The target was a PadR-family DNA-binding transcriptional regulator from Ferrithrix thermotolerans.

Target sequence (residues written without a prefix): MVGEYGTGRGGHRGGGRGVVRYVEASVLLLLAERPAHGYELNERLREVFPVPEQLPDVSTIYRALAYLEAQGAVHSTWTAGDGAGRKVHELTEVGRDLLSFWAARFQEEQTGLVRFLEHFERLMPPS

Starting antibody Fv (heavy chain H: and light chain L:, each numbered sequentially): VH: EVQLQQSGAEVVRSGASVKLSCTASGFTLTKYHVHWVKQRPEKGLEWIGWIAEGGDIEYVPKFQGKATMTADTSSNTAYLQLSSLTSEDTAVYYCNADDDTDDYKKTYWGQGTLVTVSA VL: DIVMTQSQKFMSTSVGDRVSITCKASQNVGYNLAWYQQKPGQSPKLMIYSANSRHTGVPDRFTGSGSGTDFTLTISNMQSEDLADYFCQQTLSIPRTFGAGTKLELK

Backbone model:
Amino acid sequence: MVGEYGTGRGGHRGGGRGVVRYVEASVLLLLAERPAHGYELNERLREVFPVPEQLPDVSTIYRALAYLEAQGAVHSTWTAGDGAGRKVHELTEVGRDLLSFWAARFQEEQTGLVRFLEHFERLMPPS
Amino acid sequence: EVQLQQSGAEVVRSGASVKLSCTASGFTLTKYHVHWVKQRPEKGLEWIGWIAEGGDIEYVPKFQGKATMTADTSSNTAYLQLSSLTSEDTAVYYCNADDDTDDYKKTYWGQGTLVTVSA
Amino acid sequence: DIVMTQSQKFMSTSVGDRVSITCKASQNVGYNLAWYQQKPGQSPKLMIYSANSRHTGVPDRFTGSGSGTDFTLTISNMQSEDLADYFCQQTLSIPRTFGAGTKLELK
């Protein structure tokens, strides 16, 4: 079940529910490719983020990871051998299901935008 | 009555270690990202690292091995331990807790702790 | 690391002036830019976050502007209590680097 995202919902600029769910979906997508540390996810975020002009504060990635771990969508283990307190995060089957849910939601948004633009083009055809 | 209270000033010998504390009142520290910041007059403000919400810990590379950040949930207190102290470590150290919820930012700064490293 | 450059270390000003402090990032940080005020013996105080959002309790004479690599903090109708050091900080990536600061002084 996809429910309300509690604390960490939106920020002031470029924030709100839209940016938070884009961060969540992007983290899931990047982890579907391979497990990663939080800092790596932040560095790779621009590869997949739906609105690259609105990349969020780095803190948002870590908040999303904490939320996803609490939901069972991400499993985290400590990296051995470095002495640093770094976690490696990886996608679970719950996480794969959640990623598919977001992909379906984004497909619905895309379809709606296409309809909007088709109507606009009928009224305002290109020269 | 929301605040971060830091431990008092320290004068320590070169080569020693020191452990600084930062205690939250009026909010739960583990719901926030807890940062540590070093300030020297000639170097300005330097971000040391954080314990992110969820417990993930990140250090700037130059502080790896020098600084150790921990938190104690039961006392609502974060700690910064500095090891193998040198004169370069003489500075004011701040803790900062922040949370970016809804349409605004909550942030709290400790008053700072002066660490003076003597030869 | 993203380097934050505040080209003016000192700025002379008078009460009532409009003052503009600049900050340049070495890489595009979008809107992930904060401004801090610091007075002697005090901790930093957040003034602006997300490039242009005033933090709670900050007077509306403080305005943040810019995005990407070039940012400005503007103080309209400067007051004596605004004499302080001002630092920018990028918050897009780790390390969350600060600028070196700009100190406002009376003429």

All structures and effects on binding here were judged from computed predictions of the interface, and none was measured.

Round 1 made the replacements H:A52→F + H:E58→D + H:Y104→V + L:S93→D, and predicted affinity decreased. In CDR-H2, the shorter H:D58 kept the hydrogen bond to Y62 but lost glutamate's packing on that ring and its salt bridge with R86. H:F52 reached R63 as well as Y62, while neighbouring H:E53, H:G54 and H:D56 lost polar contacts with R63, K87 and H89, respectively. L:D93 gained bonds to N42 and R46, and position H:104 stayed off the target. The CDR-H2 losses probably outweighed the gains, though no replacement was isolated. The starting design remained the template, the best design so far.

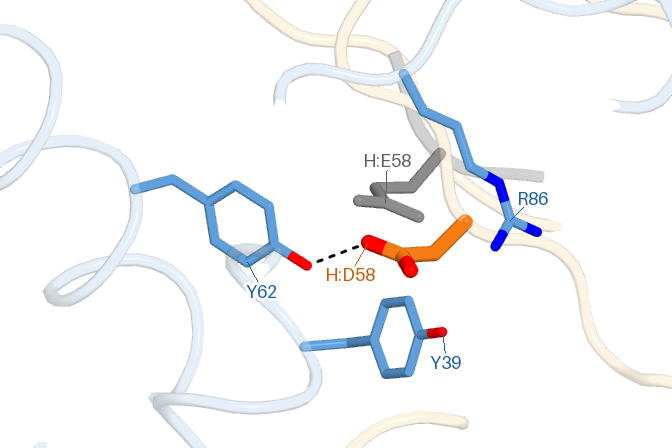
H:E58→D near Y39, Y62 and R86, with the old side chain gray, the new one orange and target residues blue. These views use one predicted model apiece and draw its polar contacts as dashes; a bond that most other predictions lack is treated as absent in the text.

Round 2 tried H:D56→E alone, which left predicted affinity about the same. The aspartate had rested against Y62 and K87, hydrogen bonding to H89 and the K87 backbone. The longer glutamate bonded to the G38 backbone instead of K87's and added packing on R86, while H:E58 came off the Y62 ring. This looked like an even trade, and it was not kept.

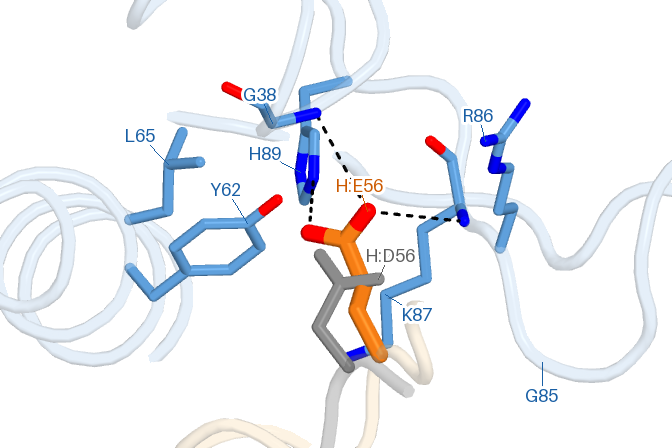
H:D56→E among G38, Y62, R86, K87 and H89.

With H:E53→D in round 3, the modelled interaction was essentially unchanged. The shorter acid gave up the salt bridge with R63, and backbone hydrogen bonds from H:I57 to G85 and from L:L92 to V58 also disappeared. The contacts did not explain why this cost so little. The template kept its glutamate.

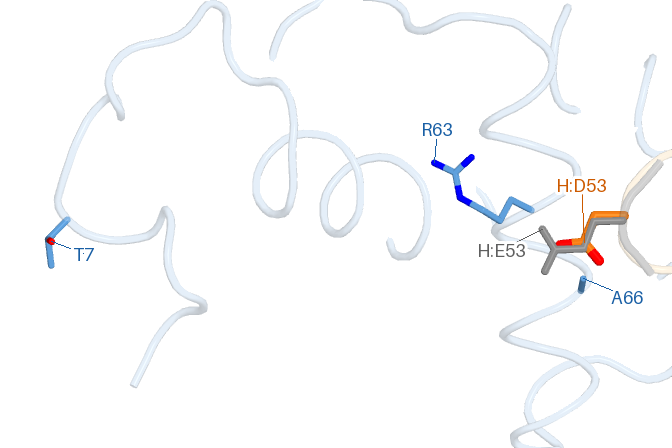
H:E53→D beside R63 and A66.

In round 4, L:I94→R made the modelled interaction much weaker. This CDR-L3 isoleucine had lain against V58 and Y62 on a target helix, and with arginine the complex could not be placed reliably. A long, charged side chain was probably a poor match for that nonpolar patch, so isoleucine stayed.

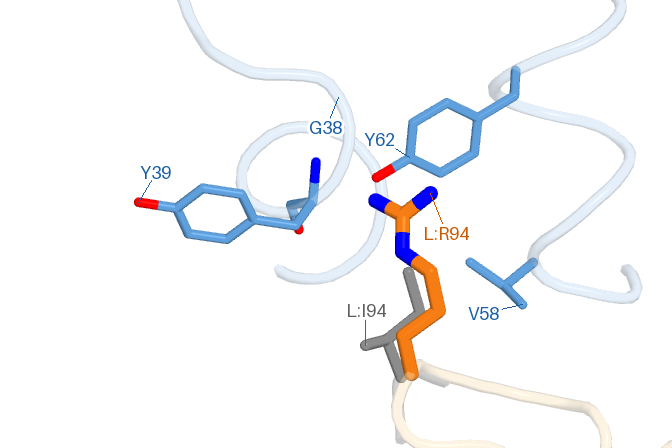
L:I94→R near V58 and Y62, with the variant laid onto the earlier design's pose.

Round 5 combined H:D56→E + H:D99→G + H:D100→V + L:G30→S, and predicted affinity increased. In CDR-H3, glycine gave up H:D99's salt bridge with R63, but H:V100 settled against that arginine, which the aspartate had only grazed. In CDR-L1, L:S30 supplied a hydrogen bond to the target's E53 backbone where glycine had made no lasting contact. H:E56 now bonded to the backbones of both G38 and K87, and H:E53 gained packing on A66. Since H:D56→E alone had been neutral, the gain probably needed one or more of the other replacements. This design became the template.

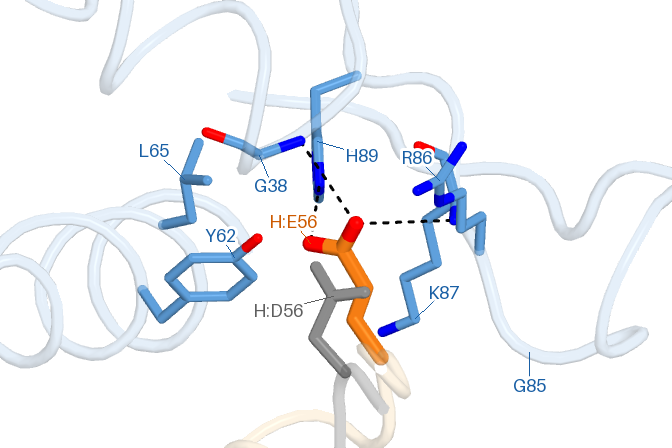
H:D56→E with G38, Y62, R86, K87 and H89 around it.

Predicted affinity was lower after H:E58→I in round 6. The glutamate had touched Y39 and R86, hydrogen bonded to Y62 and paired with R86's charge. Isoleucine retained only the Y39 contact, and H:E56 lost its packing on K87. Together with round 1, this suggested that the position needed both a negative charge and the length to bring it to R86. The replacement was dropped.

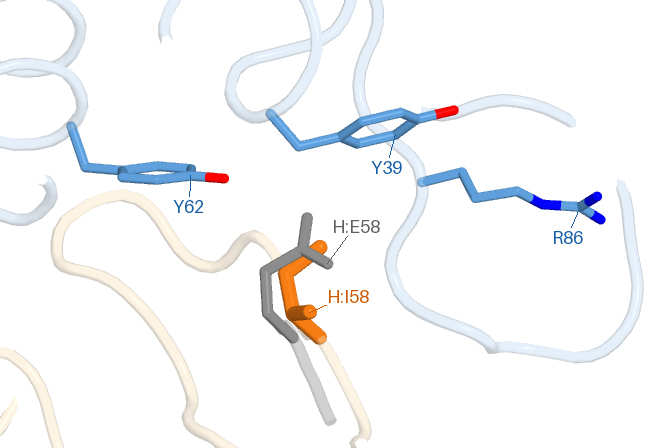
H:E58→I next to Y39, Y62 and R86.

Round 7 tested L:S93→G, with no real change in predicted affinity. Serine and glycine both merely brushed N42 and V58, so the side chain apparently contributed little, although neighbouring L:L92 lost its backbone bond to V58. The template was unchanged.

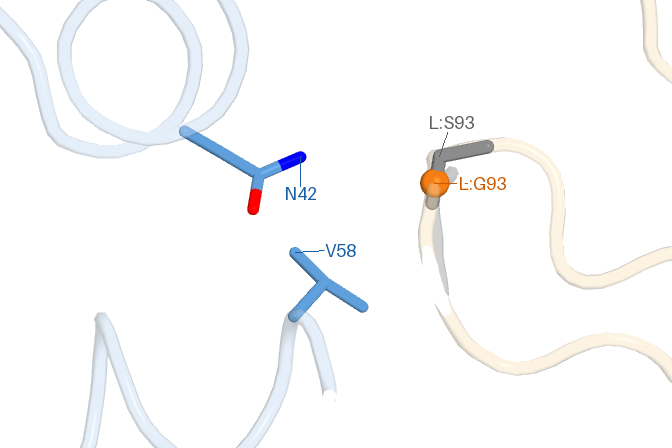
L:S93→G near N42 and V58.

The modelled interaction also held steady with L:S93→R in round 8. Where serine had made only glancing contact, arginine put a positive charge near R46. Any repulsion seemed small, perhaps because the flexible side chain could turn toward solvent. Serine was retained.

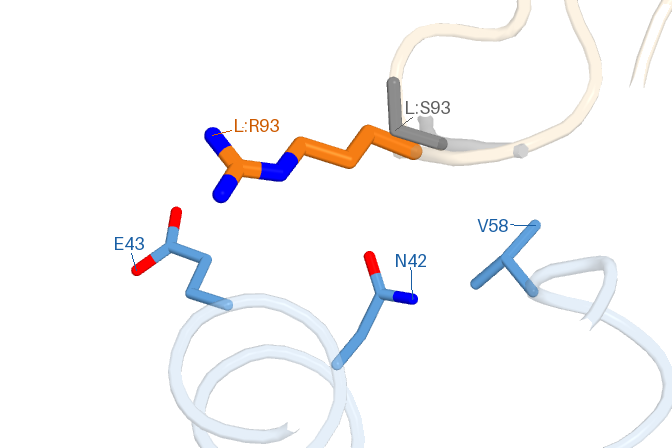
L:S93→R near N42, E43 and V58.

Round 9 introduced L:R96→L, and the modelled interaction got stronger. This CDR-L3 arginine had formed a salt bridge with D57 and leaned on V58. Leucine hardly reached V58, and the only gain was that L:T91 packed against D57. The contacts did not fully explain the result. One possibility was that fitting a bulky, charged group into the interface had cost more than its salt bridge returned. This variant became the template.

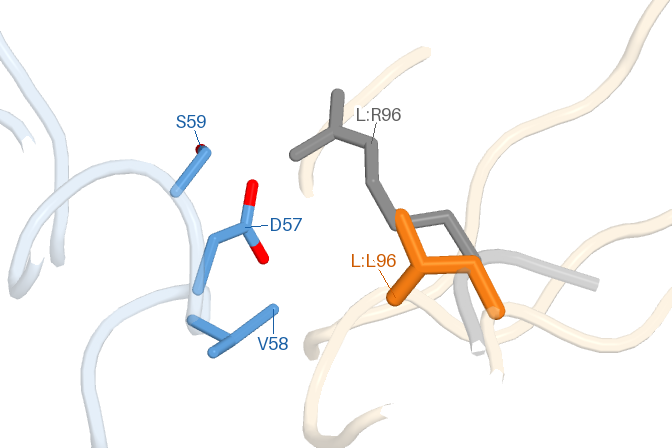
L:R96→L beside D57, V58 and S59.

For H:D103→E + L:S50→L + L:N52→R + L:L92→F in round 10, predicted affinity was lower. H:E103 lost the salt bridge that the template's aspartate made with R17. L:F92 kept contact with L55 and reached R46, but without leucine's backbone hydrogen bonds to N42 and V58. The CDR-L2 replacements added almost no contact, and L:S30 lost its bond to E53. New packing apparently failed to make up for the lost polar contacts, and the set was discarded.

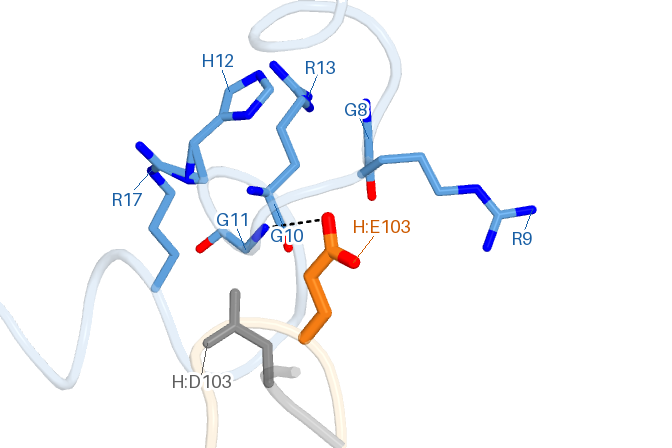
H:D103→E beside R9, H12 and R17.

Round 11 brought H:H33→I + H:E53→S + H:G55→Y + L:S93→T, and predicted affinity decreased sharply. No trustworthy binding pose emerged, so the new contacts were unknown. In CDR-H1, H:H33 had packed against S59, Y62 and R63 while hydrogen bonding to R63 and the S59 backbone, bonds an isoleucine side chain cannot make. Serine also removed the charge facing R63, and tyrosine added bulk near W78 and G85. Any of these could have contributed, and none was kept.

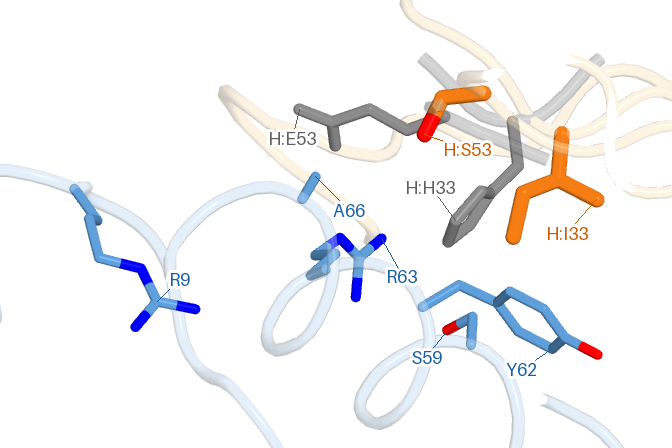
H:H33→I + H:E53→S near S59, Y62, R63 and A66.

The modelled interaction got far weaker with H:E53→K + H:G55→W + H:E56→L + L:L92→W in round 12. The pose was again too uncertain to read. Lysine reversed the charge that had paired with R63, and leucine lacked the carboxylate that had bonded to G38, K87 and H89. Tryptophans replaced a glycine near W78 and a leucine against L55. Repulsion, lost bonds and crowding were all plausible causes, and the template stood.

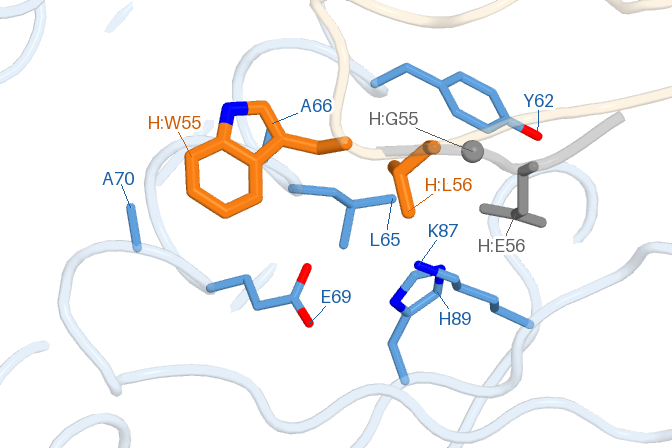
H:E56→L + H:G55→W near Y62, A66, K87 and H89.

In round 13, H:I57→R + H:D98→N + H:D103→E + H:Y104→S gave much lower predicted affinity, and the binder's placement was unreliable. In the template, H:I57 had lain along G85, H:D98 had paired with R63 and H:D103 with R17, while H:Y104 made no steady contact. Neutralizing H:D98 and adding an arginine near R86 and K87 may both have suited this basic surface poorly. The set was not carried forward.

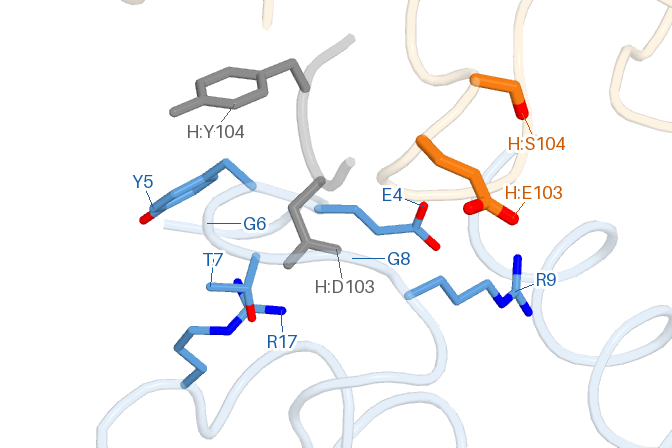
H:D103→E + H:Y104→S near Y5, R9 and R17, with the variant laid onto the earlier design's pose.

Round 14 applied H:G55→Q + H:D103→R + L:S30→P + L:L96→V, and predicted affinity decreased greatly. H:R103 forfeited the salt bridge with R17, putting a positive charge by an arginine-rich loop. L:P30 touched E53 and L55 but lacked serine's hydrogen bond, and H:H33 lost its bond to R63. H:Q55 gained packing on W78, while L:V96, like leucine, only skimmed V58. The charge reversal and lost bonds were likely contributors, despite new bonds from L:N32 to D57 and L:S93 to R46. The template was retained.

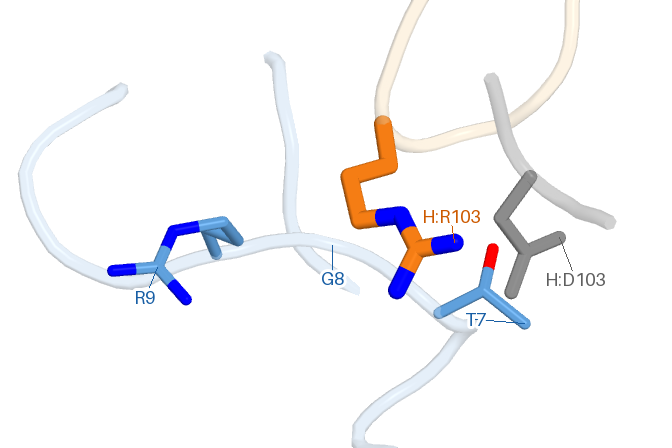
H:D103→R near T7, G8 and R9, with the old binder laid onto the new pose.

H:V34→I in round 15 left predicted affinity about where it was. Neither side chain at this CDR-H1 position made steady contact with the target, which fitted the neutral result. It was not adopted.

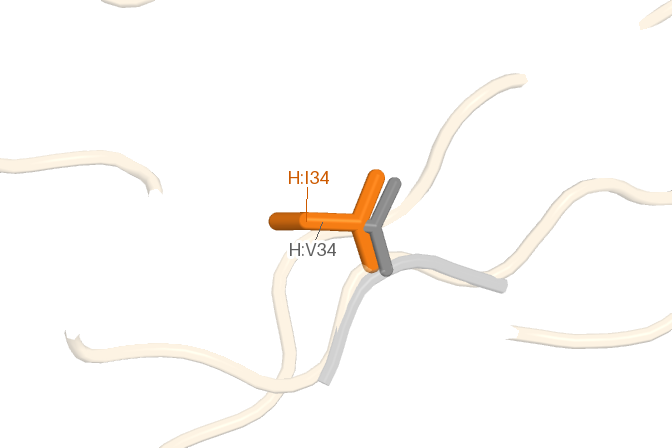
H:V34→I, with no target residue close enough to be drawn.

The best design overall came from round 9 and carried H:D56→E + H:D99→G + H:D100→V + L:G30→S + L:R96→L. Its predicted affinity was far higher than the starting design's, and its interface was modelled with confidence.

Final sequences: VH: EVQLQQSGAEVVRSGASVKLSCTASGFTLTKYHVHWVKQRPEKGLEWIGWIAEGGEIEYVPKFQGKATMTADTSSNTAYLQLSSLTSEDTAVYYCNADGVTDDYKKTYWGQGTLVTVSA VL: DIVMTQSQKFMSTSVGDRVSITCKASQNVSYNLAWYQQKPGQSPKLMIYSANSRHTGVPDRFTGSGSGTDFTLTISNMQSEDLADYFCQQTLSIPLTFGAGTKLELK

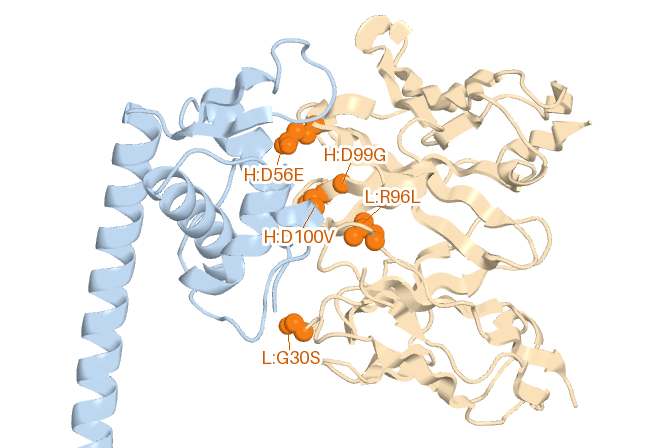
The whole final complex, with the target pale blue, the binder pale orange and side chains that differ from the start as orange spheres.

The predictions favored a binder that covered the helix bearing V58, S59, Y62 and R63 with nonpolar and aromatic side chains and met the surrounding basic residues with acids. H:H33, H:W50, H:A52 and L:I94 formed that cover, though H:W50 was never varied. H:E58 needed a long acid for Y62 and R86, while H:56 accepted either acid near K87 and H89. R63 was met by H:E53, H:D98 and the nonpolar H:V100, and R17 by H:D103. On the light chain, L:S30, L:N32, L:T91 and L:L92 hydrogen bonded to the stretch from E53 to V58, and leucine was preferred to arginine at L:96. Position L:93 tolerated both glycine and arginine.

The clearest things to avoid were arginine at L:94 and loss of the acid at H:58. Larger residues at H:55, positive charges at H:53, H:57 or H:103, and replacement of H:H33 also accompanied large drops in predicted affinity, but only in combinations, so those warnings were less certain.